# Design review: a nanobody against a Pseudomonas phage tail assembly chaperone

The target is a phage tail assembly chaperone from Pseudomonas, or possibly one domain of it.

Target sequence: MAKFTIAQDPTFTKKVKIPRIGRDPVEVGFTFKYRTQSEVADLISKWGKRRQEVAEKVGEPELVETVRARLDLEGSELLEIVEAWEFDDELCHASAVALCESVQGLFARISADYFDALKAERLGN

The site is mostly helical and mixes hydrophobic patches with charged side chains. The binder is a nanobody (VHH) that meets it with all three CDR loops.

Starting nanobody: QVQLQESGGGLVQAGGSLRLSCAASGTNLFLYDMGWYRQAPGKEREFVATITFFGRTNYADSVKGRFTISRDNAKNTVYLQMNSLKPEDTAVYYCAVREGLDPDPAYWGQGTQVTVSS

The two are predicted to dock like this:
């Protein structure tokens, strides 16, 4: 007889639509880290605090310095939610930054999909 | 798809105050640069205030020192505190989401009317 547990699997997978310049988008598989409601709240607080710390450090930013600082943070934040992906590139800080830089606003869209998926998966079917 | 809804508008006498709220569904506002814009009758929509990904704020000269933008990540809400209101502040106020380096916002709310009587 099957036994069911309250604990969720530590990861889940989802296809993410990646835009391409002058070509159709591609669907790329991502393996995301599961988080409970409390863990999501902690992550949001951590991201907010870290962003504030970086902003204080940058001082009087030129536009390019602001963009670089944001992409560096987005790459780090992406690594906190992604465990693996179907890109040929190795998953690391440099490639996470490169992905976020490749399409404007992509980090926000991937992150939004991640947080939304956690709500659906928490409830089950 | 991001959906934004403004609230808190109304009629107020000159010198008064209002606090506008912008609530979102379908996303977390802390992921974005956020802004407030306004449009008076017969005029083009104009920039009012922005709060960036890093939490830095910027204001139009016409509102600087009187208006304050803020964000509450726990409530997924962006605010515009409007003090020392003037008749020329009368407009429909919109919250908006910016993506990337595009100067034009990607998503707009439906707007809330602010009317300042002399």
């Amino acid at each position: 007889m099957a036994k069911f547990t309250i604990a969720q699997d530590p990861t889940f997978t989802k296809k993410v639509k990646i835009p391409r310049i002058g070509r159709d988008p591609v669907e790329v598989g991502f393996t995301f880290k599961y988080r409970t409601q409390s863990e999501v709240a902690d992550l949001i607080s951590k991201w907010g605090k870290r962003r504030q710390e970086v902003a204080e450090k940058v001082g009087e930013p030129e536009l390019v310095e602001t963009v670089r600082a944001r992409l560096d943070l987005e790459g780090s934040e992406l690594l906190e939610i992604v465990e693996a992906w179907e890109f040929d590139d190795e998953l690391c800080h440099a490639s996470a930054v490169a992905l976020c830089e490749s399409v404007q606003g992509l980090f926000a869209r991937i992150s939004a999909d991640y947080f939304d998926a956690l709500k659906a998966e928490r409830l089950g079917n | 798809q991001v959906q934004l809804q403004e609230s808190g508008g109304g009629l107020v006498q000159a010198g008064g105050s209002l606090r506008l709220s912008c609530a979102a569904s379908g996303t977390n506002l802390f992921l974005y640069d956020m802004g407030w814009y306004r449009q008076a009758p017969g005029k083009e929509r104009e920039f009012v205030a922005t709060i960036t990904f890093f939490g830095r704020t910027n204001y139009a000269d016409s509102v600087k020192g009187r208006f304050t933008i803020s964000r509450d990540n726990a409530k997924n809400t962006v605010y515009l505190q409007m003090n020392s209101l003037k008749p020329e502040d009368t407009a429909v106020y919109y919250c908006a989401v910016r993506e990337g380096l595009d100067p034009d916002p990607a998503y707009w709310g439906q707007g809330t009317q602010v009317t300042v009587s002399s």

Numbering is sequential along each chain and follows no antibody scheme. At the start, CDR1 lies against the target's Ile44, Trp47 and the helix carrying Ala108 and Phe115. CDR2 sits around the target's Arg51 and Arg70, while CDR3 reaches its Gln104 and Arg109. Every structure here is computed rather than measured, and so is each gain, loss or lack of change.

## 1. Phe54Ser

Phe54Ser is far inferior to the starting design by the score. In CDR2, Phe54 rests against the target's Arg51, Val54, Ala55, Ala69, Arg70 and Leu73, spanning two helices. The serine variant has no reliable predicted placement, probably because a small polar side chain cannot cover that much nonpolar surface. The starting design remains the current lead.

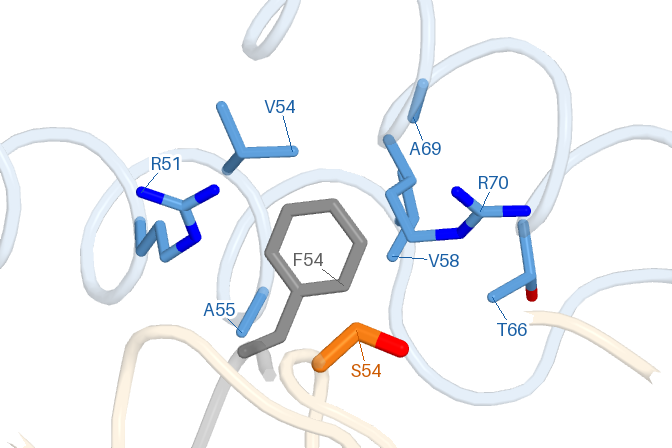
Phe54Ser, with the old side chain gray, the new one orange, and target residues including Arg51, Val54 and Arg70 blue. Each close-up shows one of several predicted models, with close polar atoms joined by dashes; some don't hold up in repeat predictions, and the text doesn't count them.

## 2. Phe30Leu + Phe54Asn + Gly100Ser

By the score, Phe30Leu + Phe54Asn + Gly100Ser is far inferior to the current lead. Phe30 in CDR1 contacts the target's Ile44, Trp47, Arg51 and Phe115, whereas Gly100 in CDR3 only grazes its Gln104 and Gly105. The variant's contacts are uncertain. Losing the binder's Phe54 ring could explain the drop, but the three effects cannot be separated.

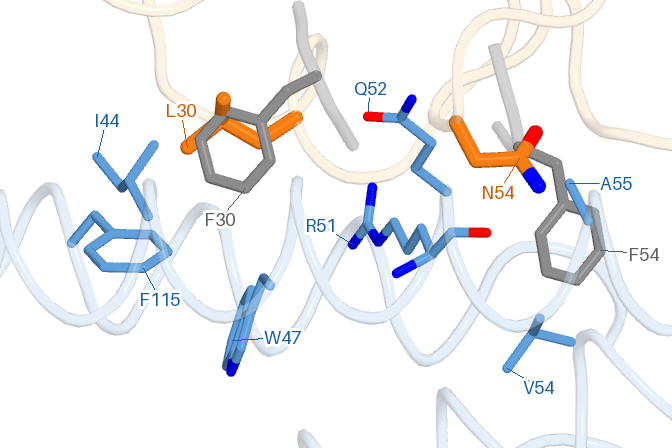
Phe54Asn and Phe30Leu laid onto the earlier pose, with target Ile44, Trp47, Arg51 and Val54.

## 3. Arg98Lys

Arg98Lys is about level with the current lead by the score. Neither side chain at this CDR3 position keeps a steady contact with the target, and both are positive, which may be why the swap matters so little. It is not carried forward.

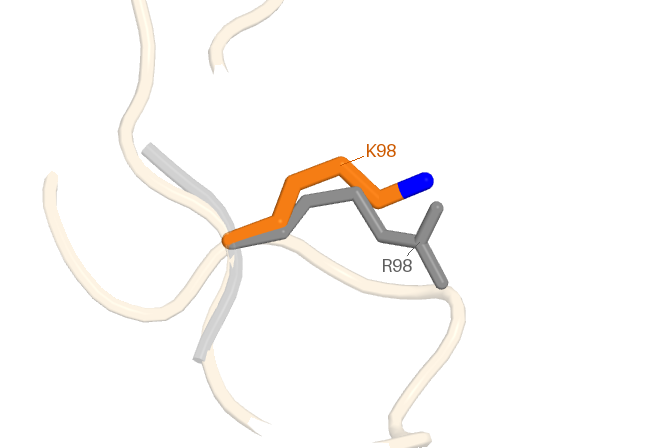
Arg98Lys, with no target residue near enough to draw.

## 4. Phe30Ala + Phe54Leu + Leu101Asn

Phe30Ala + Phe54Leu + Leu101Asn gives a design far inferior by the score. Two rings with broad target contacts are removed, and CDR3's Leu101, which leans on the target's Gln104, becomes polar. No dependable complex is predicted. Reduced hydrophobic contact is a plausible cause, though no single change can be blamed.

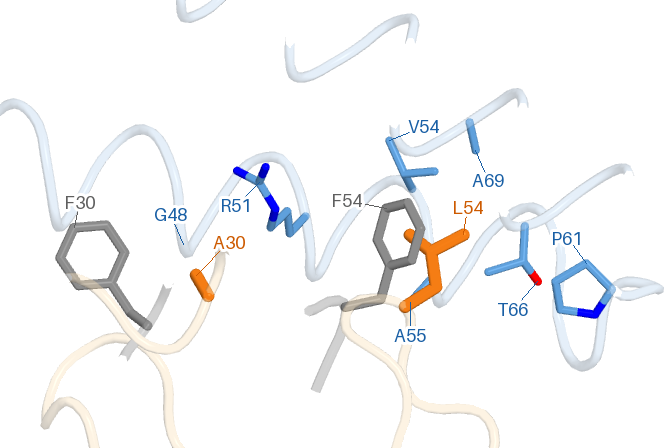
Phe54Leu and Phe30Ala near target Gly48, Arg51, Val54 and Ala55.

## 5. Phe53Asp

With Phe53Asp, the design is far inferior by the score. Phe53 in CDR2 lies among the target's Arg51, Arg70, Leu73 and Glu74, and the variant cannot be placed with confidence. Aspartate might seem suited to the arginines, but it probably sacrifices the ring's packing while bringing negative charge near the target's Glu74 and Glu77.

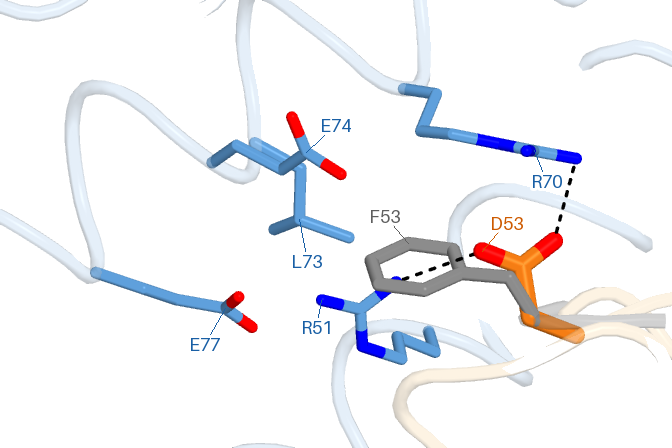
Phe53Asp among target Arg51, Arg70, Leu73, Glu74 and Glu77.

## 6. Leu101Asp

Leu101Asp is far inferior to the current lead by the score. The binder's Leu101 touches the target's Gln104 and also makes a backbone hydrogen bond to it. With aspartate, the binding mode is unresolved. Since a backbone bond needs no particular side chain, the likely problem is added charge or lost hydrophobic surface.

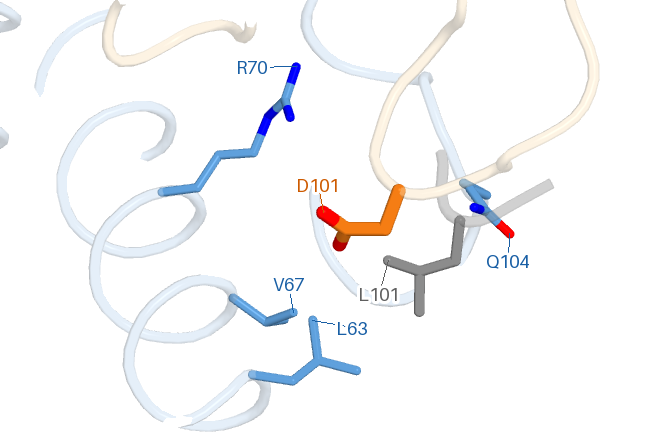
Leu101Asp beside target Leu63, Val67, Arg70 and Gln104.

## 7. Leu31Trp + Tyr32Gln

The CDR1 pair Leu31Trp + Tyr32Gln is inferior by the score. Leu31 sits on the target's Ala108, Ser111 and Ala112. Tryptophan keeps Ala108, reaches the target's Trp47, Arg51, Glu77 and Phe107, and makes a backbone hydrogen bond to its Arg70. Binder position 32 touches Ala108 either way.

Elsewhere, the binder's Phe30, Arg56 and Leu101 lose their packing against the target's Ile44, Ala55 and Gln104, respectively. The bulky indole may gain local contacts by shifting the rest of the nanobody, although the pair is not tested apart.

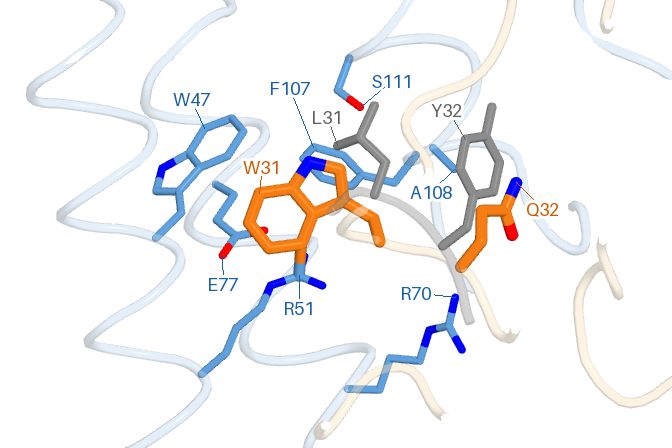
Leu31Trp and Tyr32Gln with target Trp47, Arg51, Phe107 and Ala108.

## 8. Phe54Tyr + Arg56Tyr + Asp102His

By the score, Phe54Tyr + Arg56Tyr + Asp102His is far inferior. Arg56 in CDR2 hydrogen bonds to the backbone of the target's Ala55 and Gly59, near a helix end, while Asp102 in CDR3 hardly reaches the target's Gln104. The variant has no trustworthy placement. Tyrosine may fail to reproduce the arginine's bonds, and a hydroxyl at binder position 54 may fit poorly.

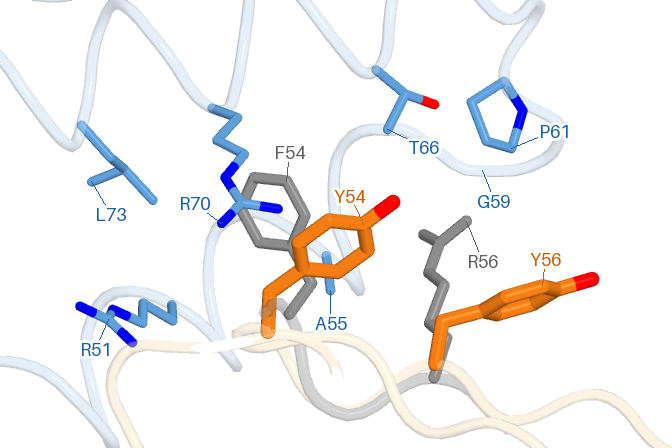
Phe54Tyr and Arg56Tyr laid onto the earlier pose, with target Arg51, Ala55, Gly59 and Arg70.

## 9. Phe54Met + Arg56Lys + Gly100Asn

Phe54Met + Arg56Lys + Gly100Asn proves far inferior by the score, and its contacts cannot be assigned. Methionine stays hydrophobic but lacks a flat ring, and lysine stays positive but lacks arginine's forked hydrogen bond donor. Shape may therefore matter in CDR2, though replacing the flexible CDR3 glycine could also contribute.

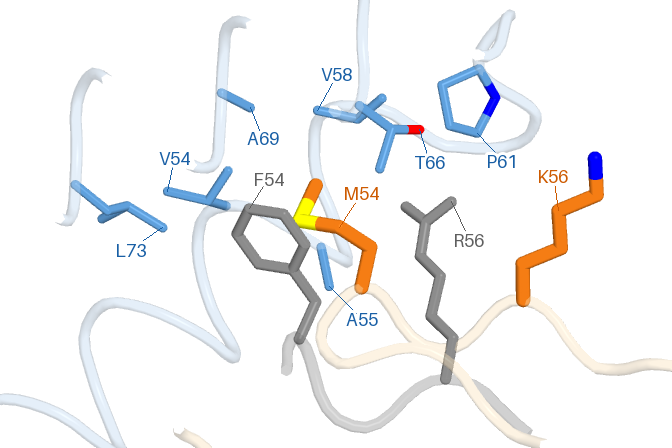
Phe54Met and Arg56Lys near target Val54, Ala55, Val58 and Pro61.

## 10. Phe53Trp

Phe53Trp makes the design far inferior by the score. Phenylalanine fits among the target's Arg51, Arg70, Leu73 and Glu74, whereas tryptophan yields no convincing arrangement. Being aromatic is apparently not enough, and the double ring may be too large for this space.

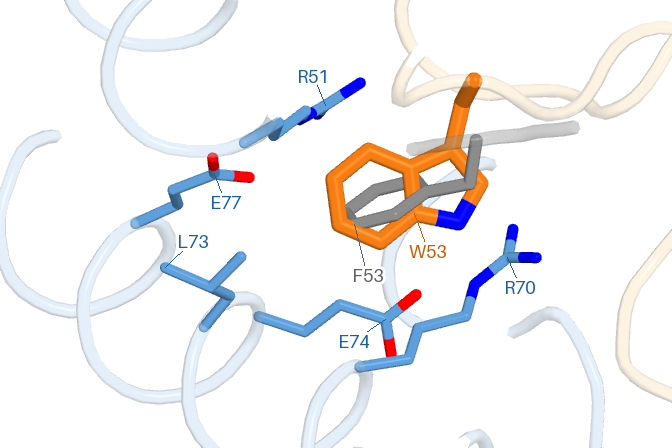
Phe53Trp laid onto the earlier pose, with target Arg51, Arg70, Leu73 and Glu74.

## 11. Met34Thr + Phe53Tyr + Leu101Ile

Met34Thr + Phe53Tyr + Leu101Ile is superior by the score and becomes the current lead. The binder's Tyr53 still rests against the target's Arg51, Arg70 and Glu74, giving up Leu73 but adding a hydrogen bond to Glu77. The binder's Ile101 keeps the backbone bond to target Gln104 without the packing, and its Leu31 gains contact with target Phe107. Position 34 in CDR1 has no lasting target contact before or after.

A ring of similar size with an added hydroxyl is an appealing explanation, but this round does not isolate it. All three changes are carried forward.

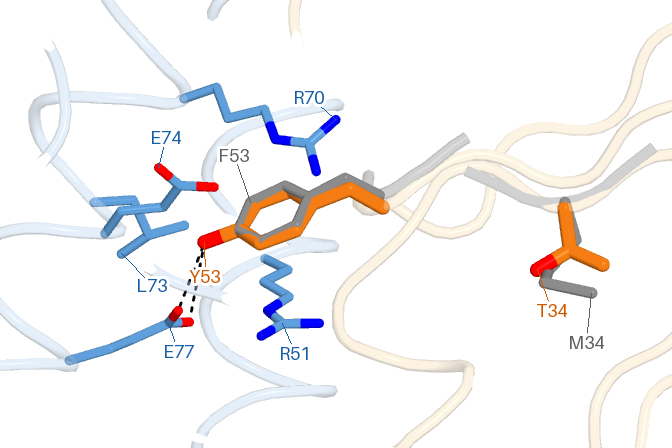
Phe53Tyr and Met34Thr, with target Arg51, Arg70, Glu74 and Glu77.

## 12. Asp33Tyr

Against the current lead, Asp33Tyr is far inferior by the score. Asp33 in CDR1 forms a salt bridge with the target's Arg70, which a bulky, neutral tyrosine cannot replace. The variant has no reliable placement. The bridge may also help hold that arginine where the binder's Tyr53 and Phe54 lie against it.

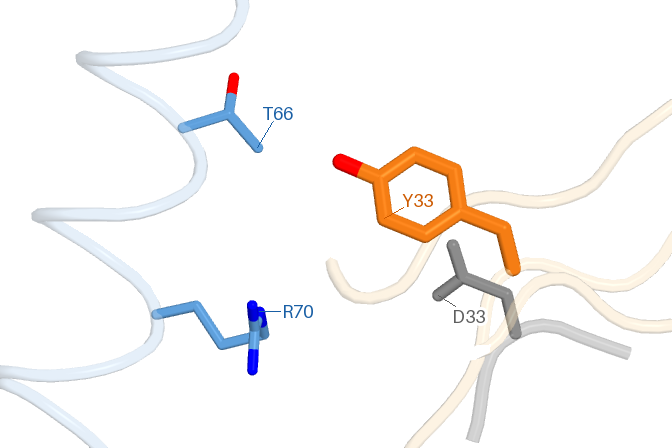
Asp33Tyr beside target Thr66 and Arg70.

## 13. Phe30Tyr + Phe54Gln + Arg56Glu

Phe30Tyr + Phe54Gln + Arg56Glu is far inferior by the score, with no clear predicted complex. It adds a hydroxyl near the target's Ile44, Trp47 and Phe115 and removes the binder's Phe54 ring. It also installs a carboxylate that cannot donate the arginine's hydrogen bonds to the backbone of target Ala55 and Gly59. Any of these could contribute.

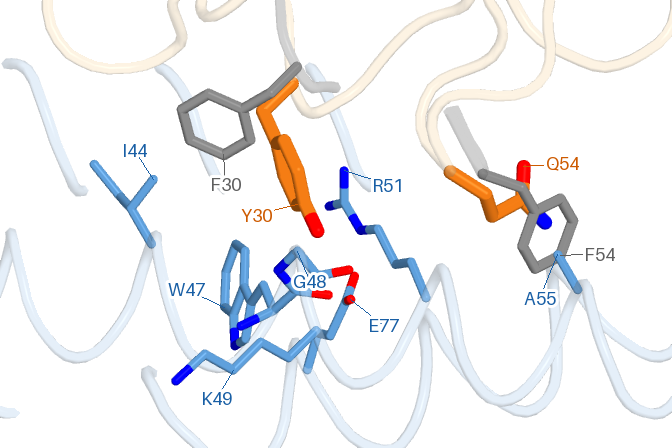
Phe54Gln and Phe30Tyr laid onto the earlier pose, with target Ile44, Trp47, Arg51 and Ala55.

## 14. Tyr53Asp

By the score, Tyr53Asp is far inferior to the current lead. It removes the ring lying against the target's Arg51, Arg70 and Glu74, along with the donor to Glu77, and leaves the placement uncertain. As in round 5, a short acid appears unable to stand in for the ring.

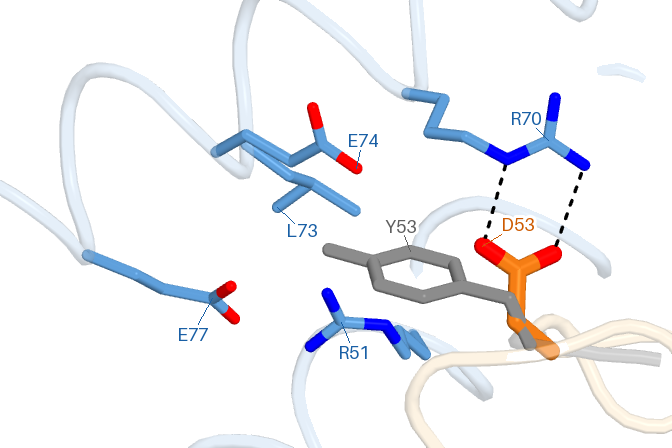
Tyr53Asp among target Arg51, Arg70, Glu74 and Glu77.

## 15. Tyr53Leu

Tyr53Leu gives a design far inferior by the score. Leucine touches only the target's Arg70, losing Arg51, Glu74 and the bond to Glu77. The binder's Asp33 also loses its salt bridge, and its Leu31 loses both a backbone bond to target Arg70 and contact with target Ser111. A new contact between binder Phe54 and target Thr66 does not compensate. The ring at position 53 seems to organize the neighboring interactions in a way that hydrophobicity alone cannot.

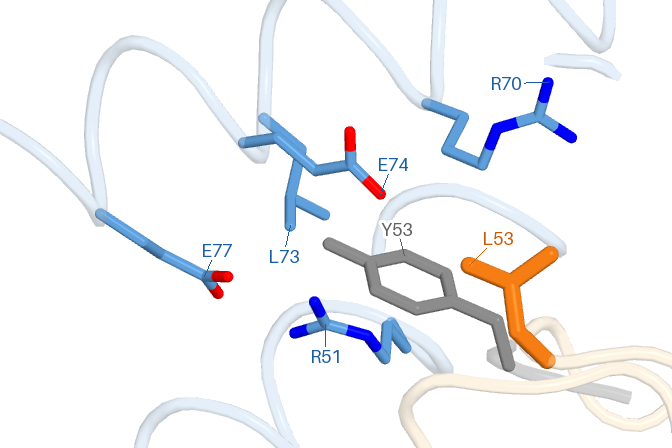
Tyr53Leu with target Arg51, Arg70, Leu73, Glu74 and Glu77.

## 16. Phe30Leu + Pro103Leu

With Phe30Leu + Pro103Leu, the design is superior by the score, and both changes enter the current lead. The binder's Leu30 retains the target's Ile44 and Trp47 and the backbone bond to Arg51, but leaves target Phe115, which binder Leu31 now touches. In CDR3, Leu103 meets the target's Gln104, where proline had no steady contact.

The binder's Glu99 and Ile101 gain packing against target Ala108 and Val67, respectively. Its Leu31 loses the backbone bond to target Arg70, and its framework Asn73 leaves target Ile44. Broader CDR3 contact may explain the gain, but neither change is tested alone. Phe30Leu also appears in round 2, so a poor combination need not rule out each of its parts.

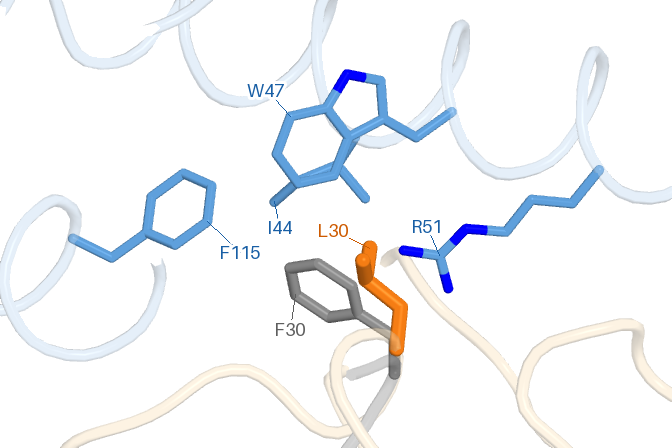
Phe30Leu with target Ile44, Trp47, Arg51 and Phe115.

## 17. Asp33Asn + Tyr53Phe + Phe54Tyr

Asp33Asn + Tyr53Phe + Phe54Tyr comes out far inferior by the score, and its interface is unresolved. Asparagine removes the charge paired with the target's Arg70, and phenylalanine cannot hydrogen bond to its Glu77. Because the starting binder accommodates Phe53, the lost salt bridge and the new hydroxyl at binder position 54 are the likelier causes.

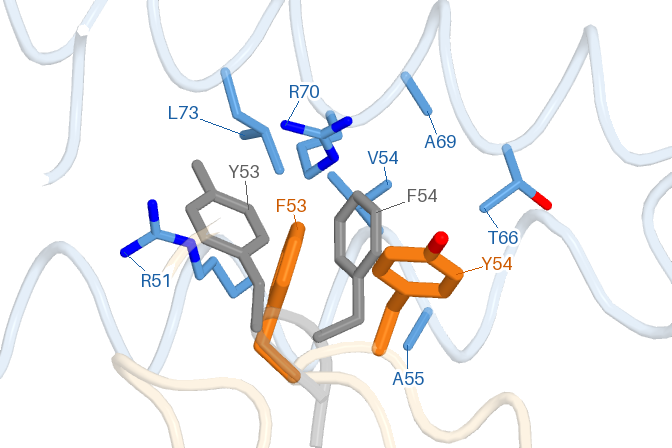
Phe54Tyr and Tyr53Phe near target Arg51, Val54, Arg70 and Leu73.

## 18. Asp102Leu

Asp102Leu is superior to the current lead by the score and is kept. The CDR3 aspartate has no steady target contact, while leucine reaches the target's Leu63. The binder's Ile101 adds contact with target Thr66, and its Tyr53 adds a hydrogen bond to the backbone of target Glu74, though its Leu31 leaves target Phe107. This single change probably helps by exchanging an idle charge for a side chain that covers hydrophobic surface.

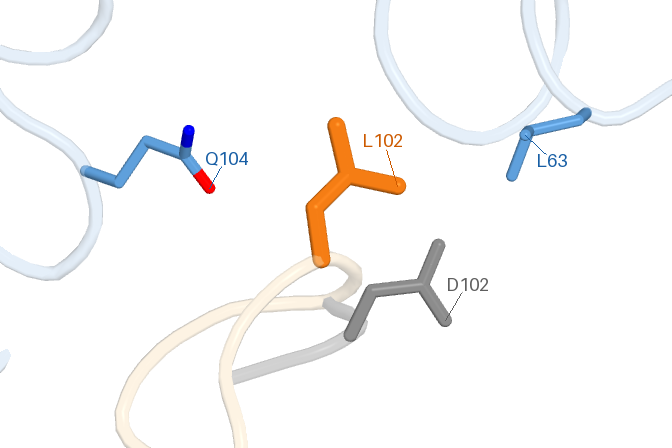
Asp102Leu beside target Leu63 and Gln104.

## The final design

The best design is the lead from round 18, which is far superior to the start by the score and has a confidently predicted interface. It carries Phe30Leu + Met34Thr + Phe53Tyr + Leu101Ile + Asp102Leu + Pro103Leu.

Final nanobody: QVQLQESGGGLVQAGGSLRLSCAASGTNLLLYDTGWYRQAPGKEREFVATITYFGRTNYADSVKGRFTISRDNAKNTVYLQMNSLKPEDTAVYYCAVREGILLDPAYWGQGTQVTVSS

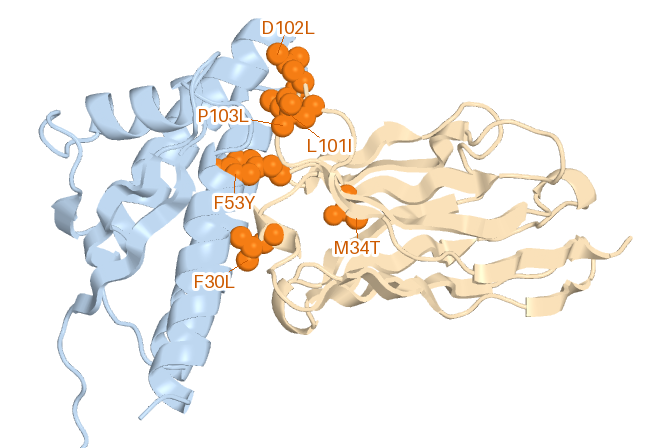
The whole final complex, with the target pale blue, the binder pale orange and side chains that differ from the start as orange spheres.

## What this target wants from a binder

The predictions favor a core built around the target's Arg51 and Arg70. Binder position 53 suits a single aromatic ring, with tyrosine also reaching target Glu77, while aspartate, leucine and tryptophan are strongly disfavored. The binder's Phe54 and salt-bridging Asp33 are best kept. Every design replacing either is far inferior by the score, although only Phe54Ser and Asp33Tyr are tested alone.

Around that core, the predictions favor medium-sized hydrophobic side chains. The binder's Leu30 and Leu31 cover the target's Ile44, Trp47 and the helix from Ala108 to Phe115. Its Ile101, Leu102 and Leu103 cover the target's Leu63, Thr66, Val67 and Gln104, with Leu102 the one individually isolated gain. The binder's Arg56 supplies hydrogen bonds to the target backbone, and its Glu99 pairs with target Arg109, though neither role is tested separately.

For predicted binding, avoid an acid at binder position 101, be cautious with extra bulk at 31, and preserve the rings and salt bridge around the target's Arg70.